# Shaping a nanobody against a DUF3820 family protein

The binder covers a mostly helical surface of the target, a DUF3820 family protein, where leucines and other nonpolar side chains lie among acidic ones. It is a nanobody of 119 residues with three binding loops, CDR1, CDR2 and CDR3. All structures and binding outcomes here come from computation, and none has been measured.

Target sequence: MHDLSFGLHAECLYFPRLLNDTTAPAMTPETLELLVTREMPFGKYKGRILADLPGPYLNWFAREGFPKGELGGLLALMQEIDHNGLSDLLDPLRAKHGKPKPRH

Starting nanobody: QVQLVESGGGLVQAGGTLKLSCAASGSTSGIVQMAWYRQAPGKQRELVASILIFGKIKYADSVKGRFTISKDNAENTLYLRMNSLKPEDTAVYYCKAMKPYYYTIPSYWGQGTQVTVSS

Residues are numbered sequentially along each chain, not by an antibody scheme. Each round edits the working design, the best nanobody so far, and is judged against it. Residues belong to the nanobody unless marked as the target's.

## Round 1: Y101R

What happens when Y101R puts a positive charge in CDR3?

Predicted affinity decreases, and the edit is dropped. Y101 has no stable contact with the target, so no lost interaction explains the result. With arginine, the nanobody cannot be placed reliably, which leaves the cause open.

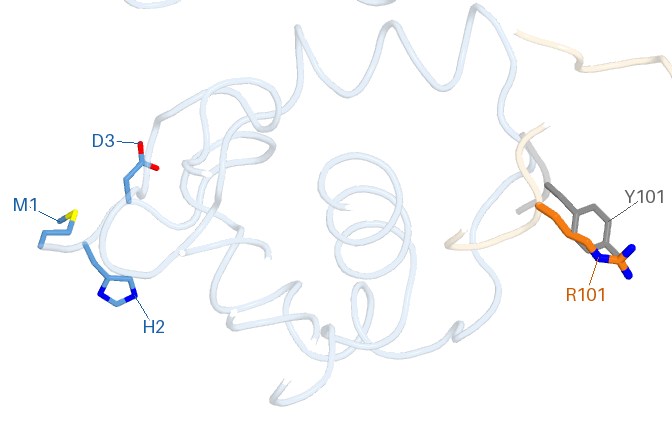
Y101R near target M1, H2 and D3, with the old side chain in gray, the new one in orange and target residues in blue. These views use one predicted model apiece and draw its polar contacts as dashes; the description keeps to bonds found in a majority of the models.

## Round 2: L52N

How does L52N, a polar replacement of similar size in CDR2, fare?

It lowers predicted affinity and is discarded. L52 rests against target D88, while the asparagine variant has no dependable binding position. A nonpolar surface may matter here even beside an acidic residue.

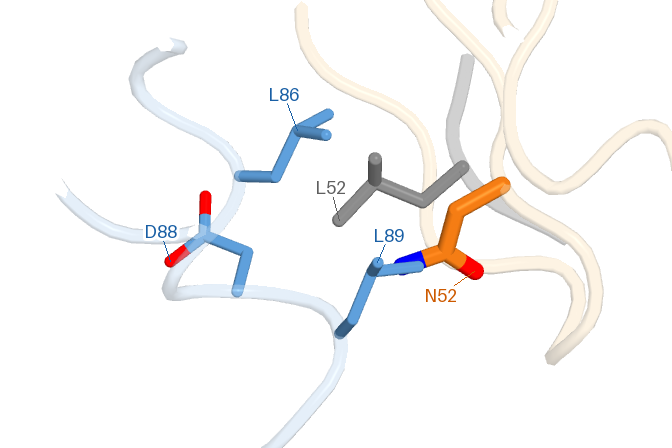
L52N with target L86, D88 and L89.

## Round 3: I53Y

What does an aromatic ring do in CDR2, with I53Y?

Predicted affinity increases, and Y53 enters the working design. Isoleucine only grazes target L89, whereas tyrosine packs against it as the nanobody shifts. The longer, broader side chain probably covers more of this leucine.

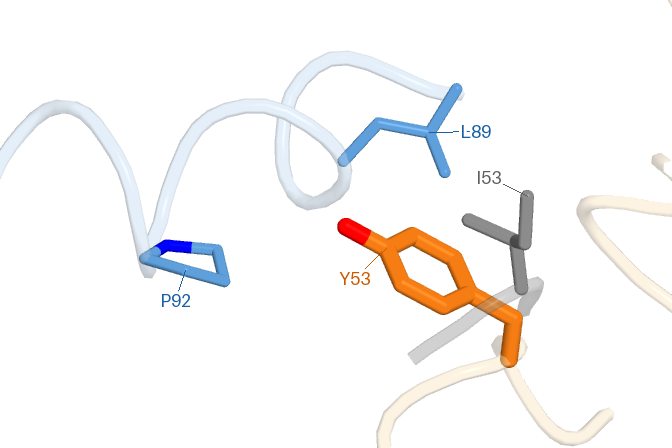
I53Y with target L89 and P92.

## Round 4: L52I

L52I exchanges one isomer for another in CDR2. What follows?

Predicted affinity decreases sharply, so leucine stays. L52 now lies against target D88 and L89, and with isoleucine the binding geometry becomes uncertain. Isoleucine is just as nonpolar but branches closer to the backbone. Together with round 2, this suggests that the position needs leucine's shape.

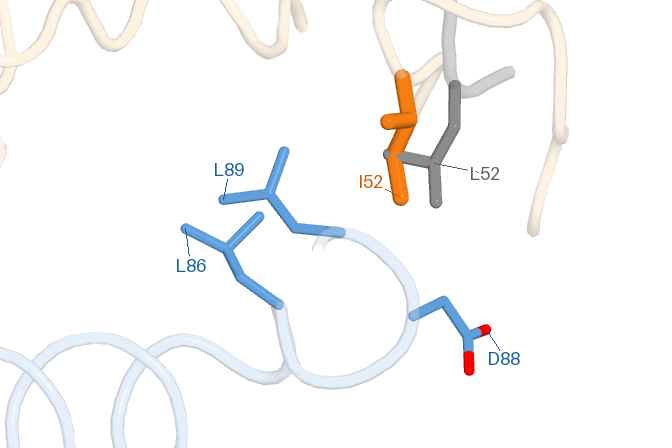
L52I with target L86, D88 and L89.

## Round 5: F54Y

F54Y adds one hydroxyl group to a CDR2 ring. What is the effect?

The edit increases predicted affinity and is kept. F54 packs against target D88, L89 and P92. Y54 retains the packing with D88 and P92 and hydrogen-bonds to the backbone of D88. As the nanobody shifts, Y53 also bonds to the backbone of target L89. These two new bonds plausibly account for the gain.

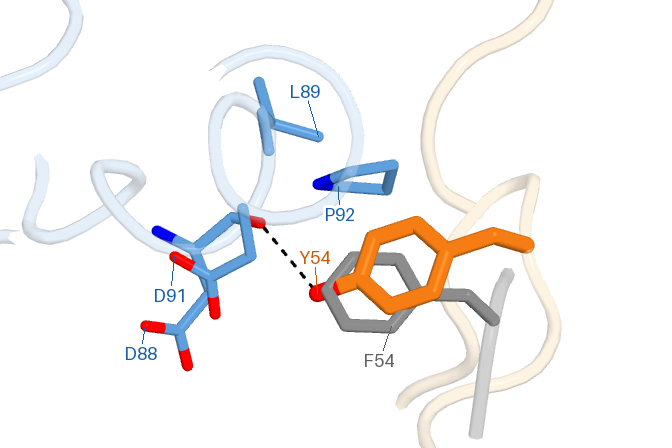
F54Y with target D88, L89, D91 and P92.

## Round 6: Y103L

What comes of trading a CDR3 ring for an aliphatic side chain with Y103L?

Predicted affinity goes down, and tyrosine remains. Y103 lies on target G73 and L74, while leucine keeps only G73. The nanobody moves and M98 meets target N84, evidently without making up the difference. Glycine leaves an open patch on a helix, which a flat ring may cover better.

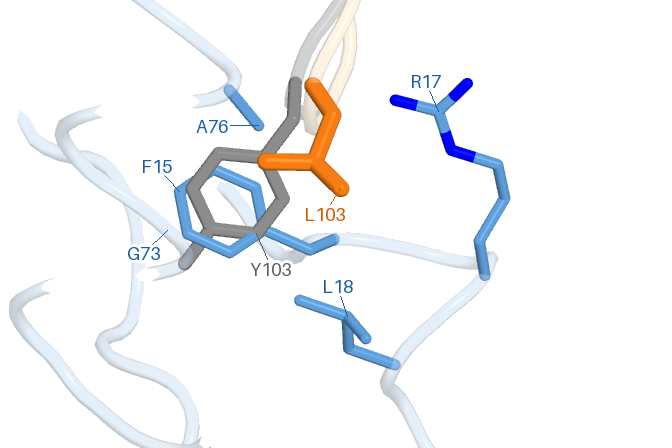
Y103L with target F15, R17, L18, G73 and A76, the old binder laid onto the new pose.

## Round 7: Y102G and I105L

How do two CDR3 edits, Y102G and I105L, act together?

Predicted affinity increases, and both carry forward. Y102 only brushes target A24, P25 and M27, and glycine makes no lasting contact. I105 packs against target L77 and I81 and has a backbone hydrogen bond to target E80. In the shifted complex, L105 touches these and target L86 and L89 only lightly. The contacts do not explain the gain, and neither edit can be credited alone.

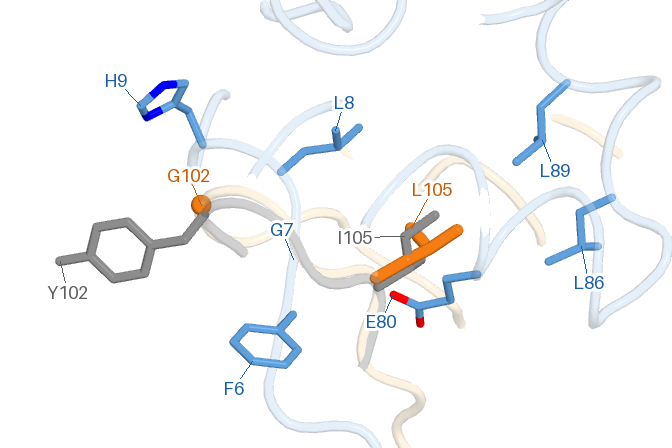
Y102G and I105L with target F6, G7, L8, H9, E80, L86 and L89, the old binder laid onto the new pose.

## Round 8: Y53I and Y101G

What if Y53I in CDR2 is combined with Y101G in CDR3?

There is a large decrease in predicted affinity, and both are set aside. Y53 packs against target L89 and P92 and bonds to the backbone of L89, while Y101 by now rests on target G7. The variant has no trustworthy placement. Round 3 makes losing Y53 a likely cause, though Y101G may contribute.

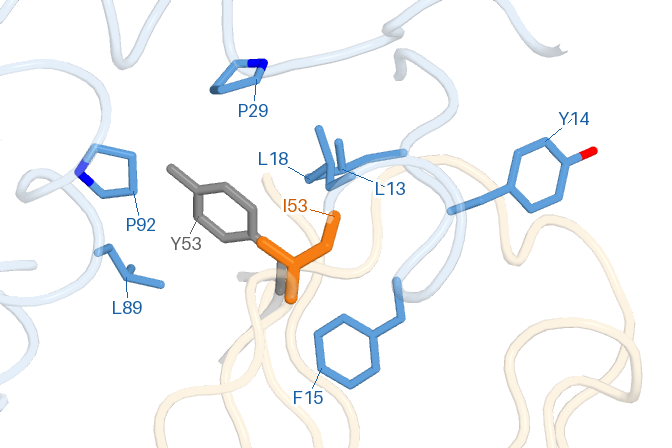
Y53I with target L13, Y14, F15, L18, P29, L89 and P92, the variant laid onto the earlier design's pose.

## Round 9: T104S

T104S removes a methyl group in CDR3. Does that register?

Predicted affinity is essentially unchanged, and the working design keeps threonine. T104 skims target G7, L77 and E80, and after a shift serine skims the last two. The methyl seems to contribute little.

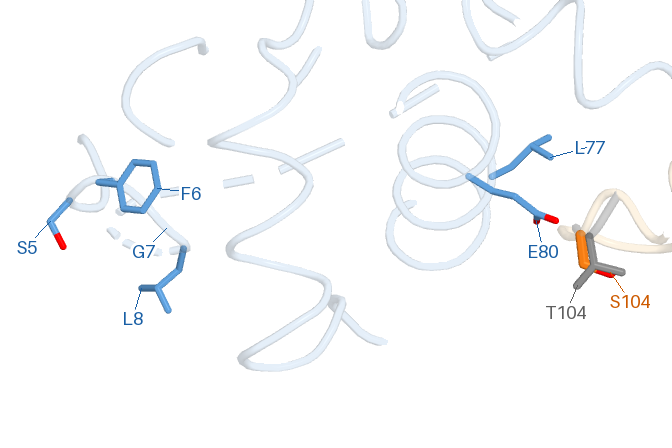
T104S with target S5, F6, G7, L8, L77 and E80.

## Round 10: K96F

What does K96F, a ring in place of a charge at the base of CDR3, do?

Predicted affinity holds about level, so the edit is not adopted. Neither side chain stays in contact with the target. The nanobody shifts and L105 settles against target L77, with no apparent net benefit.

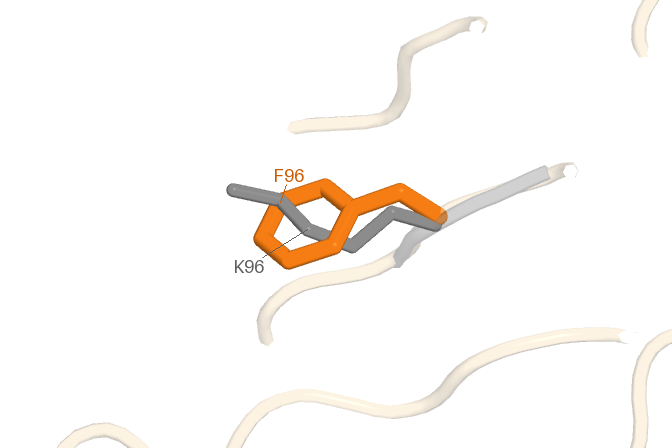
K96F, the old binder laid onto the new pose, with no target residue close enough to draw.

## Round 11: G102Q and Y103P

How does CDR3 respond to G102Q with Y103P?

Predicted affinity decreases steeply, and neither edit is kept. Y103 covers target T31, E70, G73 and L74. In a different binding arrangement, proline merely grazes target G73, A76 and L77, while Q102 meets target T31, where glycine had no stable contact. Losing the ring and stiffening the loop could both matter.

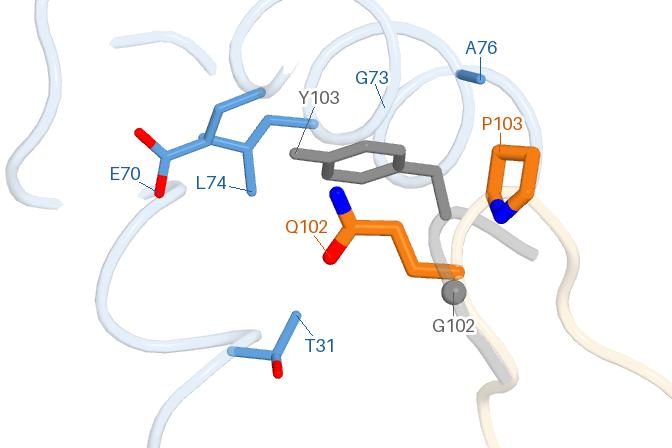
G102Q and Y103P with target T31, E70, G73, L74 and A76, the old binder laid onto the new pose.

## Round 12: Q33R and T104S

What results from pairing Q33R in CDR1 with T104S in CDR3?

Predicted affinity increases, and the working design takes both. The nanobody shifts, and arginine packs against target L86, which glutamine hardly reaches. S104 again only skims target L77 and E80. Since T104S alone was neutral in round 9, Q33R is the likelier source, perhaps through the nonpolar stem of its long side chain.

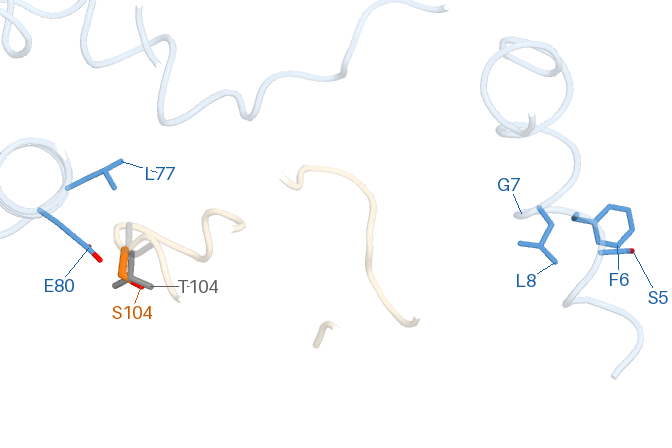
T104S with target S5, F6, G7, L8, L77 and E80.

## Round 13: Y103Q

What happens when Y103Q offers a flexible polar side chain in CDR3?

Predicted affinity decreases greatly, and Y103 stays. Its packing against target T31, E70, G73 and L74 disappears, leaving glutamine with a faint touch on target L77 as the nanobody moves. Leucine also fell short here, so the broad ring appears to be what counts.

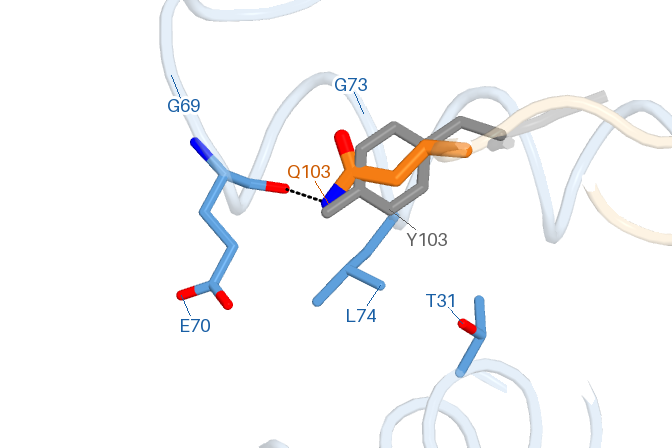
Y103Q with target T31, G69, E70, G73 and L74.

## Round 14: S104W and L105S

S104W and L105S move bulk one step along CDR3. What is the outcome?

The pair decreases predicted affinity and is dropped. Tryptophan finds no steady partner, where S104 brushed target L77 and E80. S105 only brushes those two and lacks L105's backbone bond to E80. A shift brings V32 onto target L32 and Y54 onto target L89, apparently too little to compensate. Either edit could be responsible.

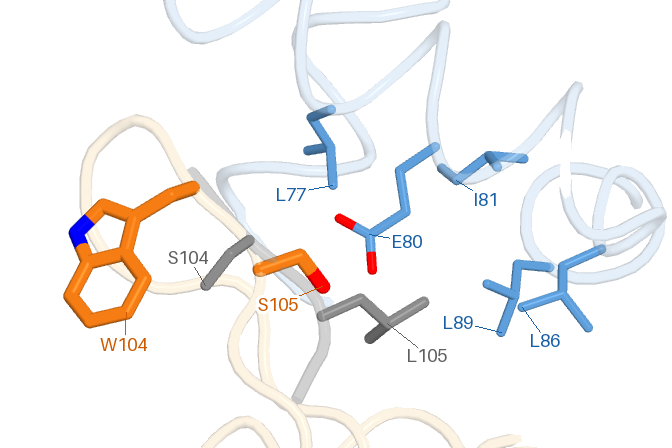
S104W and L105S with target L77, E80, I81, L86 and L89.

## Round 15: P100L and L105I

How do P100L and L105I, both in CDR3, change matters?

Predicted affinity increases, and both join the working design. P100 rests on target P29, whereas leucine reaches target L32 and L77. I105 keeps the backbone bond to target E80 and packs against target L77 and I81. With the accompanying shift, Y54 packs against target L89 and K56 forms a salt bridge with target D91, while R33 leaves target L86. Fuller nonpolar coverage probably helps, but the two edits cannot be separated.

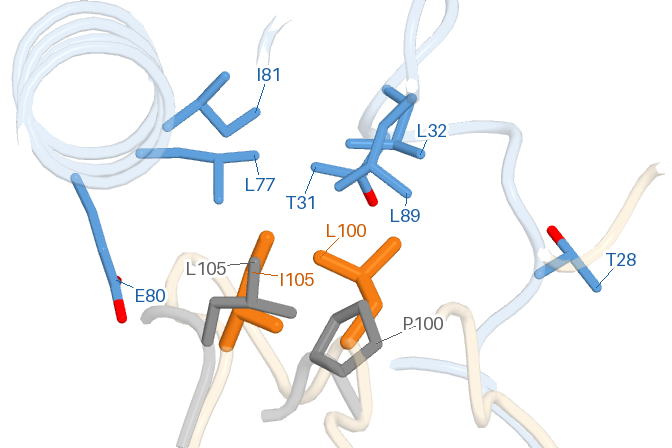
P100L and L105I with target T28, T31, L32, L77, E80, I81 and L89, the old binder laid onto the new pose.

## Round 16: G102Y and Y103S

What if G102Y and Y103S move the CDR3 tyrosine back one position?

Predicted affinity decreases, so the working design stands. G102 barely reaches target T31, while Y102 packs against target M27, E70 and G73. Both new residues form backbone hydrogen bonds to target D21, and the shift brings K99 and Y101 onto target A26 and T22. However, S103 keeps only target G73, losing T31 and L74, and Y53 leaves target P92. The added contacts seem not to replace the lost ones.

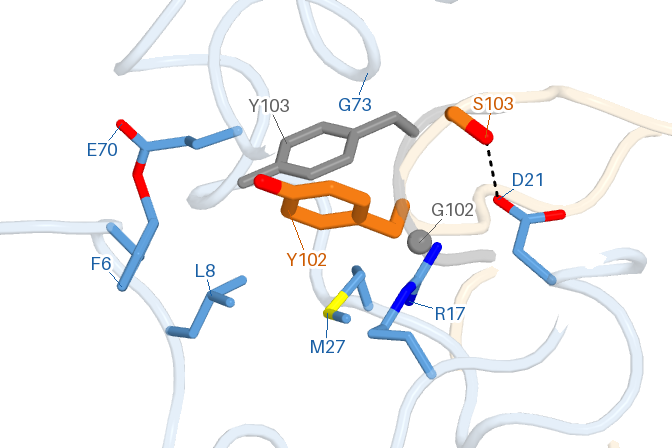
G102Y and Y103S with target F6, L8, R17, D21, M27, E70 and G73.

## Round 17: S27H and Y54V

How does S27H in CDR1 fare alongside Y54V in CDR2?

Predicted affinity decreases by a wide margin, and both are discarded. Position 27 has no stable contact either way. Valine still packs against target L89 and P92 but loses tyrosine's packing and hydrogen bond at target D88. The nanobody shifts, breaking the salt bridges from K56 to target D91 and K58 to target D88, and Y53 leaves target P92. R33 and I105 gain packing against target L86 and E80. Y54V is the more probable cause, though it is not tested alone.

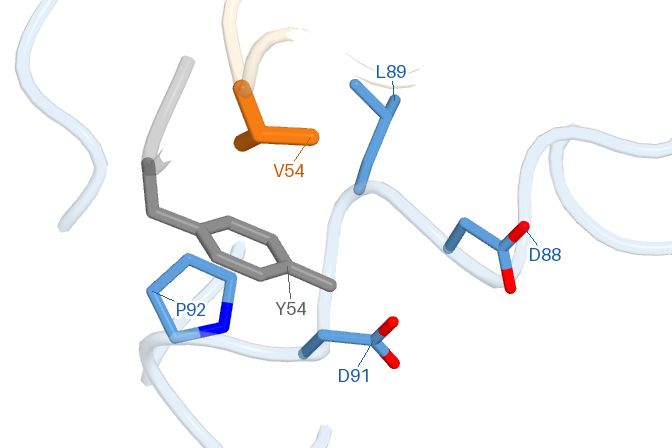
Y54V with target D88, L89, D91 and P92.

## Round 18: S29Y and Y54N

What do S29Y in CDR1 and Y54N in CDR2 do together?

They bring a large decrease in predicted affinity and are not kept. Y29 reaches target P16, where serine had no steady contact, and after a shift S104 bonds to target E80. But N54 retains only target P92, Y53 stops packing against target L89, and K56 loses its salt bridge to target D88. Asparagine can form hydrogen bonds, yet probably lacks the reach and surface that tyrosine supplies.

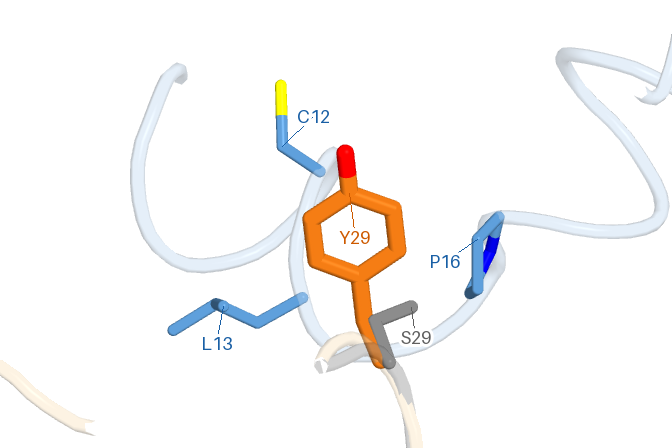
S29Y with target C12, L13 and P16, the old binder laid onto the new pose.

## The resulting nanobody

The best design is the one from round 15. It carries Q33R, I53Y, F54Y, P100L, Y102G and T104S, with position 105 back at isoleucine. Its predicted affinity is far higher than the starting nanobody's, and its interface is modelled with confidence.

Its sequence: QVQLVESGGGLVQAGGTLKLSCAASGSTSGIVRMAWYRQAPGKQRELVASILYYGKIKYADSVKGRFTISKDNAENTLYLRMNSLKPEDTAVYYCKAMKLYGYSIPSYWGQGTQVTVSS

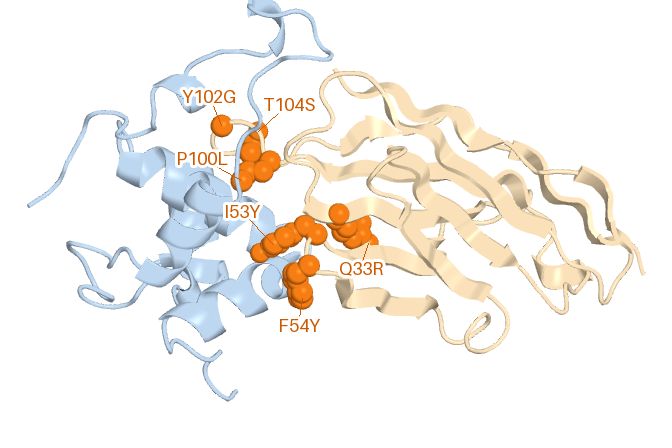
The whole final complex, with the target pale blue, the binder pale orange and side chains that differ from the start as orange spheres.

## What this target wants from a binder

Around target D88, L89 and P92, the predictions favor leucine at 52 and tyrosines at 53 and 54, which combine packing with hydrogen bonds to the target's backbone. Positive K56 and K58 pair with target D88, and K56 also with target D91. V32 and M98 add nonpolar cover on target L89 and L86, though none of these four is varied.

In CDR3, the predictions favor tyrosine at 103, lying over target T31, G73 and L74. They also favor the aliphatic pair L100 and I105, which covers target L32, L77 and I81, with a backbone bond from I105 to target E80. G102 and S104 make little contact, and R33 accompanies a gain but does not keep its contact.

The changes to avoid are those that lower predicted affinity: asparagine or isoleucine at 52, arginine at 101, and replacing the ring at 103. Paired edits also argue against shrinking 53 or 54 and against W104 with S105. New contacts elsewhere do not rescue the variants that give up these central ones.